Mutating an antibody Fv against a bacterial acylphosphatase

The starting design is an antibody Fv that sits against a bacterial acylphosphatase mainly through its heavy-chain loops. Every structure and outcome here comes from computation, and none has been measured in an assay.

Target: MKRFRAVVRGRVQGVGFRYYTQEKAMSLGLVGYVRNRPDRTVEVIAEGPADTMEEFLRWLHQGPSSASVTRVHVYWQTPQYEFDTFEVRF

Starting design: VH: QVQLVQSGAEVKKPGSSVKVSCKASGGSFINYGIHWVRQAPGQGLEWIGRIVPFYDYSNYNQKFKGRATITADKSTSTAYMELSSLRSEDTAVYYCARVTSTLGGAFAYWGQGTLVTVSS VL: QIQLTQSPSSLSASVGDRVTITCSASSSISDIYWYQQKPGKAPKAWIYYTSKLISGVPSRFSGSGSGTDYTLTISSLQPEDFATYYCQQSIKGIVTFGGGTKVEIK

Here is the predicted structure of the unmutated complex.
């Protein structure tokens, strides 16, 4: 079980990015949340098995076709087992 | 549509155990925590604990540690709550409840409730 | 573990009255959730993230607060609003409910 916080930069707000991220995370069976930040970045917190977490991280670097991801800053963390699901947070 | 359907009412003697089931349908089971909440007659809501099937992990209100066991069967999309060493004050309606993906910690879905009566 | 204290435990009010229910946390929390429960029924989610109304909840309901002090307000009480209201919080998968506030017609 692994956990990360990711900060996604680029044209990532107002393009459906949070909802595509939730859809991808749910399809991979991951839990956590995604939210917009005031600095126009998107924050993602995720927990899950190492291989699915690496797959999700690769997806975050690409993003959906409606977005343009330029950078992903990743901070690996100790799992907290705090999430019930993967949420779009506001 | 998400539905949570619980097992039927039970009458138990003090010192025995009860196991209540909660079958989920209409959505993913593994991706959502199932919570258990009880309500004694004329009283408020009391959180017992939760299971997150994805983590295969349960955590409990400290009041119920040692007496409550919450489990899940992924193959039947069913969560269970077992309460042991029953006393008369455990008489209550027992609910299962679940969040949705957009309403934060709000329990958007509730089972119909299971009345457990503990009497001699 | 966070404790939530609701006040008052019950109240009687007339149709059209403004009603305020408070929920105080034993230490600072990020958000509160509110439920409406009618006799013989499961609770219904009512307000989430402190101030956001669940779909279908009438606009006469509002929520506010921060830190340790939170409120639910009904601007003009209606006959269908007679119910018990509960606040709830969650931190790291540990959930606490307030004791409830029963709203009765006078």
């Amino acid at each position: 079980m692994k956990r990360f916080r990711a900060v996604v930069r680029g044209r990532v707000q107002g393009v459906g990015f949070r909802y595509y991220t939730q859809e991808k995370a749910m399809s991979l069976g991951l839990v956590g949340y995604v939210r917009n930040r005031p600095d126009r970045t998107v924050e993602v917190i995720a927990e899950g098995p190492a291989d699915t977490m690496e797959e999700f991280l690769r997806w975050l670097h690409q993003g959906p076709s409606s977005a343009s991801v330029t950078r992903v800053h990743v901070y690996w963390q100790t799992p907290q087992y705090e999430f019930d699901t993967f949420e779009v947070r506001f | 549509q998400v539905q949570l359907v619980q097992s039927g009412a039970e009458v138990k003697k003090p010192g025995s155990s009860v196991k209540v089931s909660c079958k989920a349908s209409g959505g993913s089971f593994i991706n959502y925590g199932i919570h258990w909440v009880r309500q004694a007659p004329g009283q408020g809501l009391e959180w017992i604990g939760r299971i997150v099937p994805f983590y295969d992990y349960s955590n409990y209100n400290q009041k119920f540690k040692g007496r409550a066991t919450i489990t899940a069967d992924k193959s039947t999309s069913t969560a269970y709550m077992e309460l042991s060493s029953l006393r008369s004050e455990d008489t209550a309606v027992y609910y299962c409840a679940r969040v949705t993906s957009t309403l934060g910690g709000a329990f958007a879905y509730w089972g119909q409730g299971t009345l457990v009566t503990v009497s001699s | 573990q966070i404790q939530l204290t609701q006040s008052p435990s019950s109240l009687s009010a007339s149709v059209g009255d403004r009603v305020t229910i408070t929920c105080s946390a034993s230490s600072s929390i990020s958000d509160i959730y509110w439920y409406q429960q009618k006799p013989g029924k499961a609770p219904k989610a009512w307000i989430y993230y402190t101030s956001k109304l669940i779909s279908g909840v009438p606009s006469r309901f509002s929520g506010s607060g921060s830190g340790t002090d939170y409120t639910l307000t009904i601007s003009s009480l209606q006959p269908e609003d007679f119910a018990t209201y509960y606040c709830q919080q969650s931190i790291k998968g540990i959930v606490t409910f307030g004791g409830g506030t029963k709203v009765e017609i006078k």

H: and L: mark the binder's heavy and light chains, and residues without a prefix are the target's. Numbering is sequential along each chain.

The interface centers on D84, in a target loop. It forms a salt bridge with H:R50, hydrogen-bonds to H:H35, rests against H:V99 and pairs backbone to backbone with H:G33. CDR-H1 spans T85 and the helix residue M26, while the aromatics of CDR-H2 cover a patch including M1, V31, P49 and Y81. CDR-H3 and L:Y49 hydrogen-bond to the strand from E87 to R89. Each round is compared with the baseline, meaning the best design so far.

1. H:Y32F removes the hydroxyl from a CDR-H1 tyrosine lying against M26 and T85. After this mutation, predicted affinity is level with the baseline, so tyrosine stays. Phenylalanine touches the same residues, which suggests that the ring does the work.

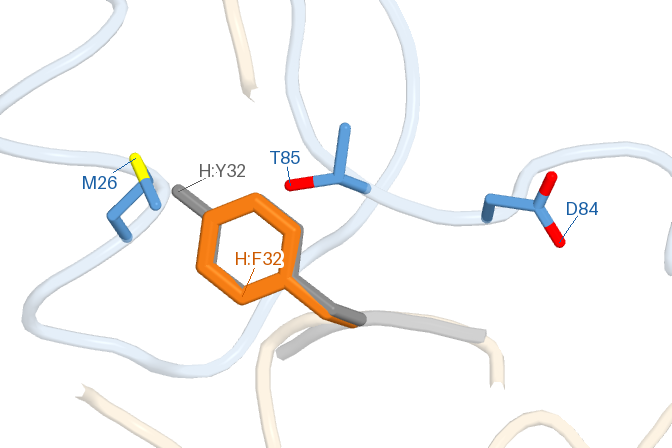
H:Y32F beside M26, D84 and T85, with the old side chain gray, the new one orange and target residues blue. Only one of the repeated predictions is pictured each time, with dashes for its possible hydrogen bonds; a bond that most other predictions lack is treated as absent in the text.

2. H:N31L replaces a CDR-H1 asparagine that touches M26, hydrogen-bonds to its backbone and bonds to T85 through its own main chain. When it is modeled, the complex is about as stable as before, and the baseline stands. Leucine loses the hydrogen bond to M26 but keeps the other contacts, so nonpolar packing on the methionine may cover the loss.

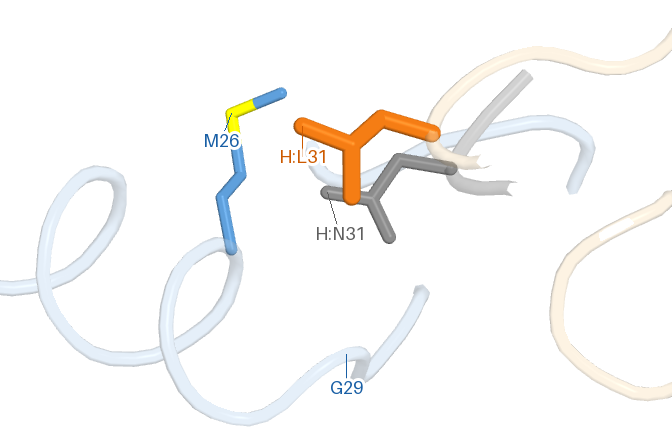
H:N31L with target residues M26 and G29.

3. L:G93K puts a long, positive side chain on a CDR-L3 glycine that only grazes E82. The computed call is worse, so glycine stays. Lysine lies against E82 and hydrogen-bonds to the Q80 backbone, gains that do not explain the drop. The loop may need glycine's flexibility.

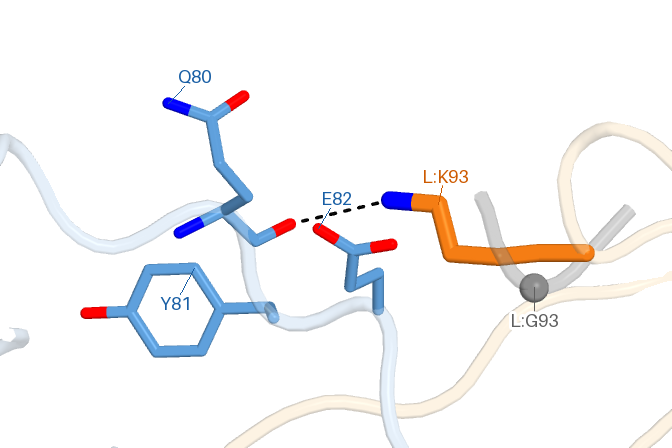
L:G93K near Q80, Y81 and E82.

4. L:K52L swaps a CDR-L2 lysine in marginal contact with F90 for a nonpolar residue. Predicted binding shows no real change, and the mutation is set aside. Leucine finds no consistent partner on the target, as might be expected at the rim of the interface.

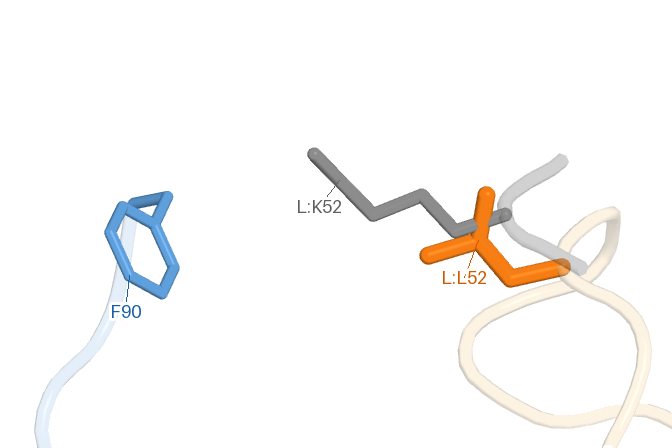
L:K52L with target residue F90.

5. H:V52L lengthens a CDR-H2 valine that just brushes F83 and D84. If it were made, binding would probably improve, and it enters the baseline. Leucine settles against D84, plausibly filling space that valine leaves open. Nearby, H:Y55 gains contact with P49 while losing its Y81 contact and its hydrogen bond to the E47 side chain.

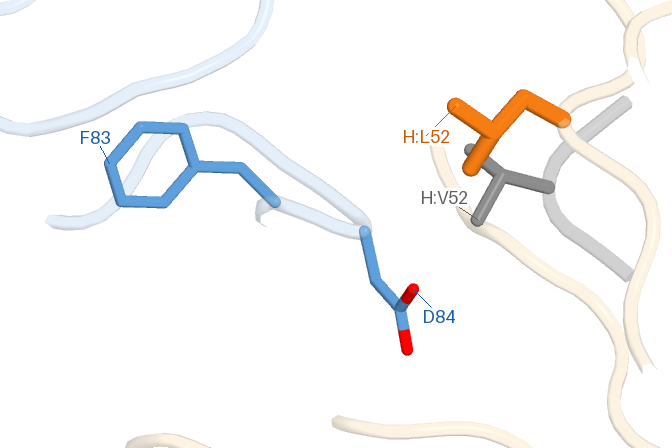
H:V52L beside F83 and D84.

6. H:Y55F takes the hydroxyl off a CDR-H2 tyrosine that now touches M1, G48 and P49 and hydrogen-bonds to the backbones of G29 and E47. The binder shows a predicted gain in affinity, and the mutation is carried forward. Phenylalanine gives up those bonds, keeps the packing and adds V31, while L:K92 comes to rest on Q80. This largely nonpolar patch probably suits a plain ring, which has no hydroxyl to strip of water.

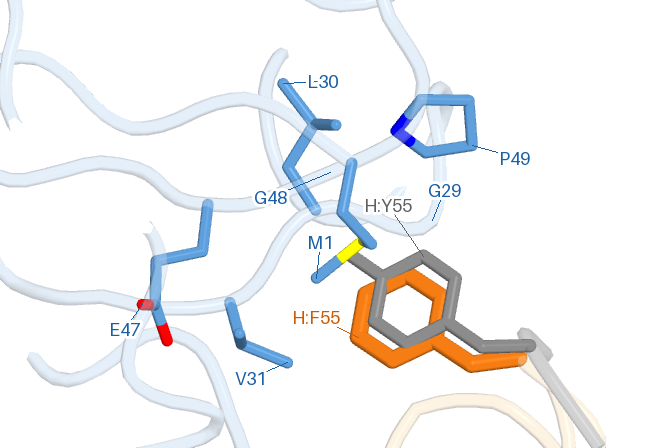
H:Y55F among M1, G29, V31, E47, G48 and P49.

7. H:T102V exchanges a hydroxyl for a methyl in CDR-H3, where threonine skims E87, V88 and F90. The modeled complex is essentially unaffected, so threonine remains. Valine has only faint contact with E87 and V88, likely too little for polarity to matter.

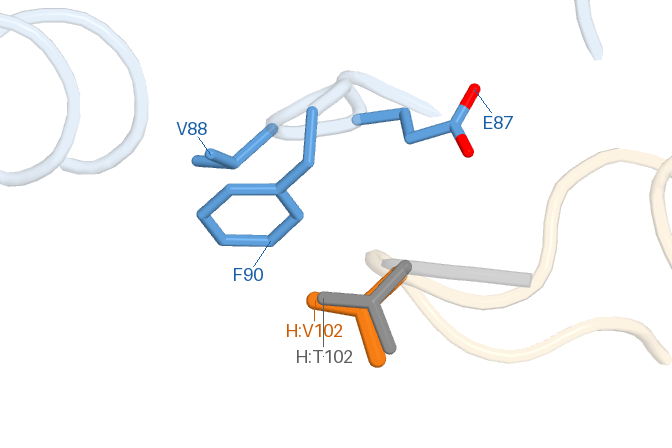
H:T102V near E87, V88 and F90.

8. H:Y32N puts a small amide in place of the CDR-H1 ring, which in this baseline leans on T85. The prediction is far worse, and the mutation is dropped. Asparagine hydrogen-bonds to T85, and contacts appear between H:F54 and P49 and between H:S101 and T85. However, the hydrogen bonds from H:N31 to M26 and from H:S101 to V88 disappear, suggesting that the ring helps position both CDR-H1 and CDR-H3.

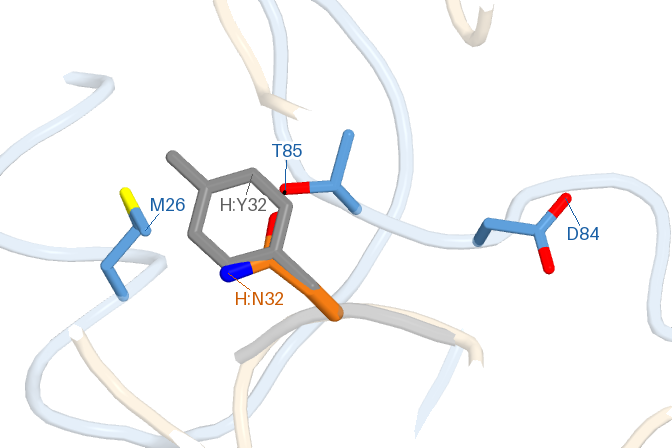
H:Y32N with M26, D84 and T85.

9. H:R50I replaces the CDR-H2 arginine that forms the salt bridge to D84 and hydrogen-bonds to the Y81 backbone. Predicted binding decreases sharply, so arginine is kept. Isoleucine hardly reaches D84, and L:K92 loses its packing against Q80. The likely cost is an enclosed carboxylate left without its countercharge.

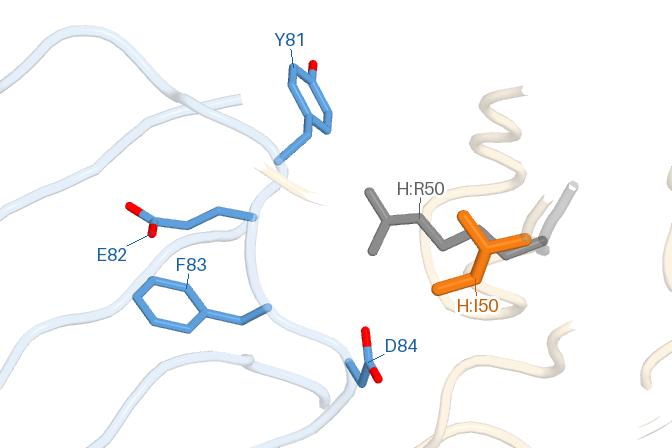
H:R50I beside the target loop from Y81 to D84.

10. H:L52E substitutes an acid for the leucine resting against D84. If it were made, binding would be expected to suffer badly, and leucine stays. The variant cannot be placed reliably on the target, so there are no new contacts to read. Repulsion between glutamate and D84 is a reasonable guess.

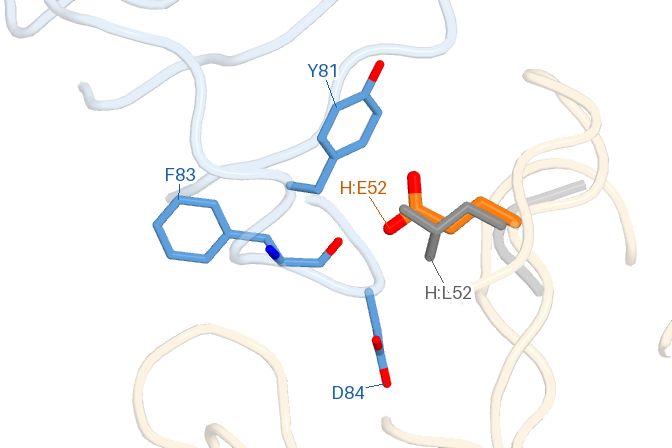
H:L52E laid onto the earlier design's pose, with Y81, F83 and D84.

11. H:S101R enlarges a CDR-H3 serine that hydrogen-bonds to Q22 and pairs with the V88 backbone. After the swap, computed affinity matches the baseline, which is retained. Arginine keeps the main-chain bond and lies along Q22 and M26, apparently an even trade of a hydrogen bond for packing.

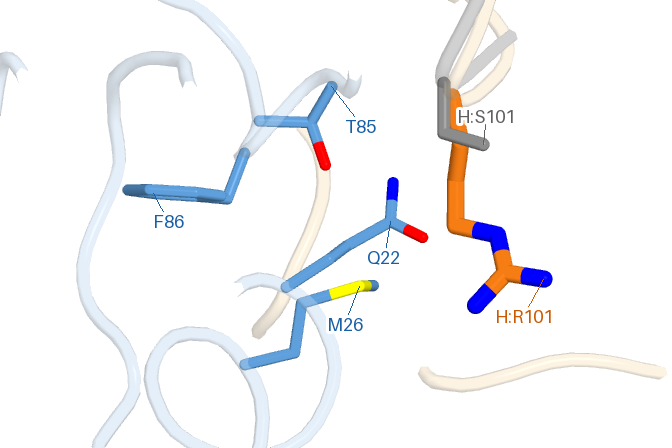
H:S101R with Q22, M26, T85 and F86.

12. H:T100A trims a CDR-H3 threonine that has only a glancing contact with T85. When it is modeled, the stability of the complex holds steady, and the baseline is unchanged. Alanine meets T85 just as lightly, so this side chain probably contributes little.

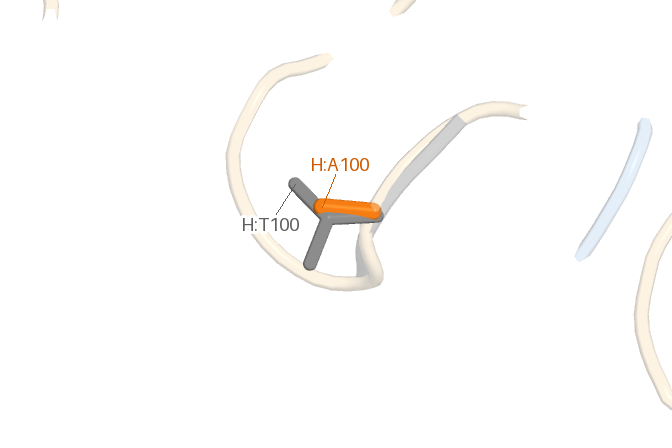
H:T100A, with no target residue close enough to be drawn.

13. H:N31L returns, now alongside H:L52 and H:F55, with asparagine still touching M26 and bonding to its backbone and to T85. The computed call is worse, so asparagine stays. Leucine keeps the main-chain bond to T85 but loses M26 altogether, although H:F55 picks up Y81. Unlike in round 2, no packing on M26 offsets the missing hydrogen bond, which may explain why the same mutation fares differently.

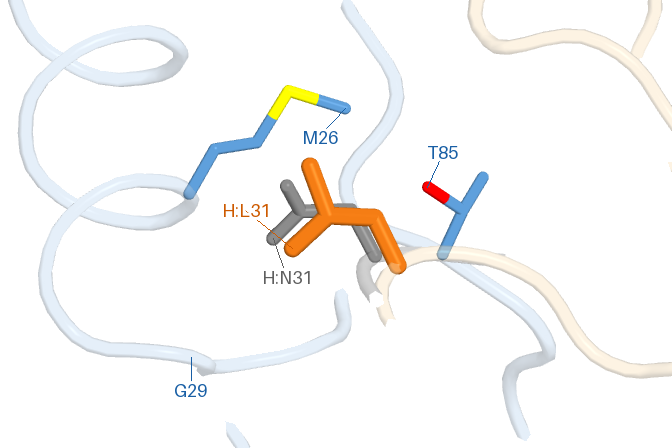
H:N31L near M26, G29 and T85.

14. H:L103Y places an aromatic ring in CDR-H3, where leucine scarcely reaches E87. No appreciable change in binding is predicted, and it is not adopted. Tyrosine engages E87 no further. Elsewhere, H:F54 gains P49 and H:S101 loses its backbone bond to V88, shifts that may cancel.

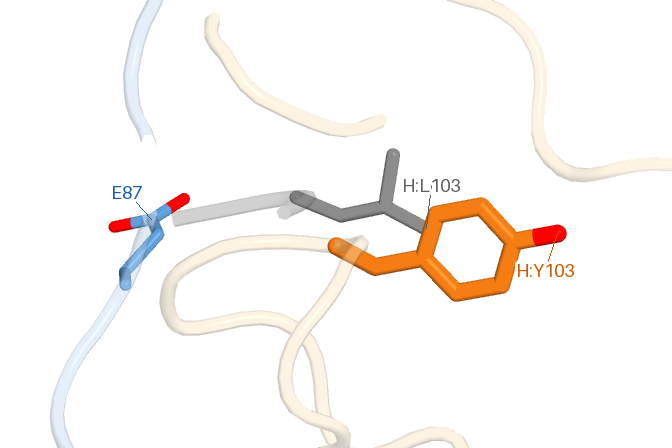
H:L103Y with target residue E87.

15. L:K92G removes a CDR-L3 side chain that lies against Q80 and hydrogen-bonds to it. If it were made, binding would be expected to weaken, so lysine remains. Glycine only grazes Q80 and E82, and a new bond from H:R50 to the F83 backbone does not seem to compensate. Lysine's reach to Q80 is probably what matters.

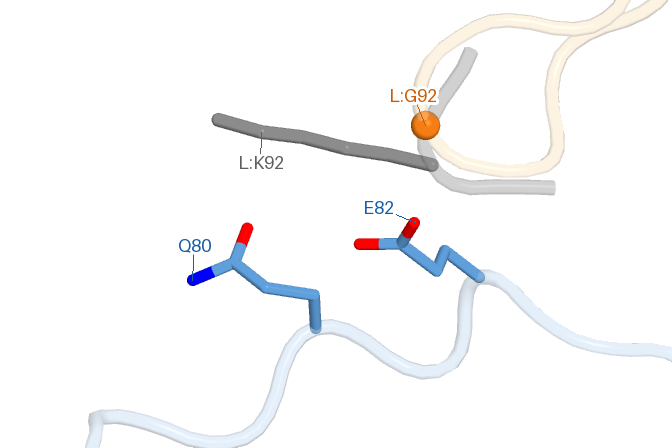
L:K92G near Q80 and E82.

16. H:F54V shrinks a CDR-H2 phenylalanine whose packing in this baseline is limited to G29. With valine there, the binder gains predicted affinity, and this becomes the baseline. Valine keeps the G29 contact, while neighboring H:F55 adds Y81. The smaller residue may give that ring room to seat more fully.

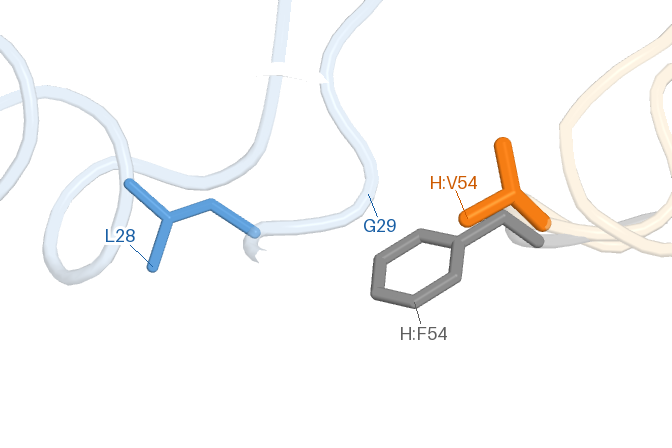
H:F54V beside target residues L28 and G29.

17. L:K52R keeps the positive charge where the CDR-L2 lysine brushes F90. The modeled complex is about equally stable, so lysine stays. Arginine hydrogen-bonds to the F90 backbone, but a bond at the rim likely gains little in competition with water.

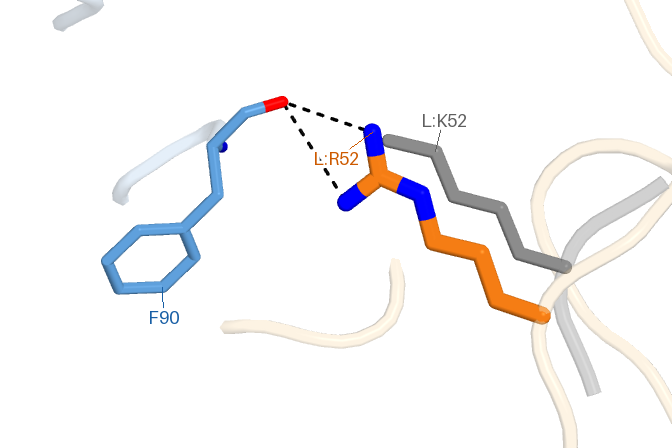
L:K52R with target residue F90.

18. H:Y32F is repeated on the current baseline, where tyrosine rests on T85. The computed call is no difference, and tyrosine is retained. Phenylalanine touches both M26 and T85. Together with rounds 1 and 8, this suggests that the ring matters and the hydroxyl is optional.

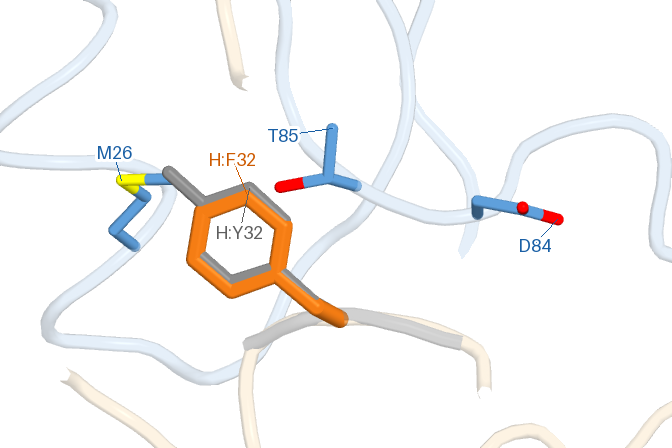
H:Y32F beside M26, D84 and T85.

The best design overall carries H:V52L, H:Y55F and H:F54V. It is predicted to bind far better than the start, and its interface is modeled with confidence.

Final design: VH: QVQLVQSGAEVKKPGSSVKVSCKASGGSFINYGIHWVRQAPGQGLEWIGRILPVFDYSNYNQKFKGRATITADKSTSTAYMELSSLRSEDTAVYYCARVTSTLGGAFAYWGQGTLVTVSS VL: QIQLTQSPSSLSASVGDRVTITCSASSSISDIYWYQQKPGKAPKAWIYYTSKLISGVPSRFSGSGSGTDYTLTISSLQPEDFATYYCQQSIKGIVTFGGGTKVEIK

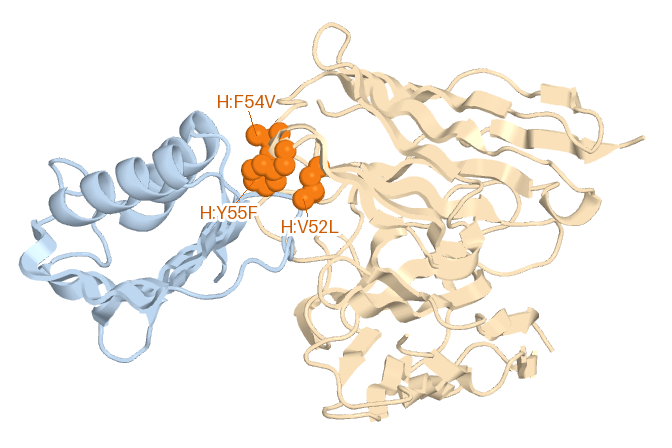
The whole final complex, with the target pale blue, the binder pale orange and side chains that differ from the start as orange spheres.

Against this target, the predictions favor a binder built around D84: a positive partner at H:R50, a hydrogen bond from H:H35 and nonpolar cover from H:L52 and H:V99, though H:H35 and H:V99 go untested here. The patch of M1, V31, G48, P49 and Y81 is best served by a plain aromatic ring at H:F55 with the compact H:V54 beside it. The models also prefer an aromatic at H:Y32 against T85, an amide at H:N31 for the M26 backbone and a long hydrogen-bond donor at L:K92 for Q80.

They argue most strongly against losing the salt bridge to D84, placing an acid beside it or trading the H:Y32 ring for a small polar group. They also disfavor leucine at H:N31, glycine at L:K92 and lysine at L:G93. The side chains from H:T100 to H:L103 and at L:K52 tolerate the mutations tried, but none of those improves predicted binding, even when it adds a contact.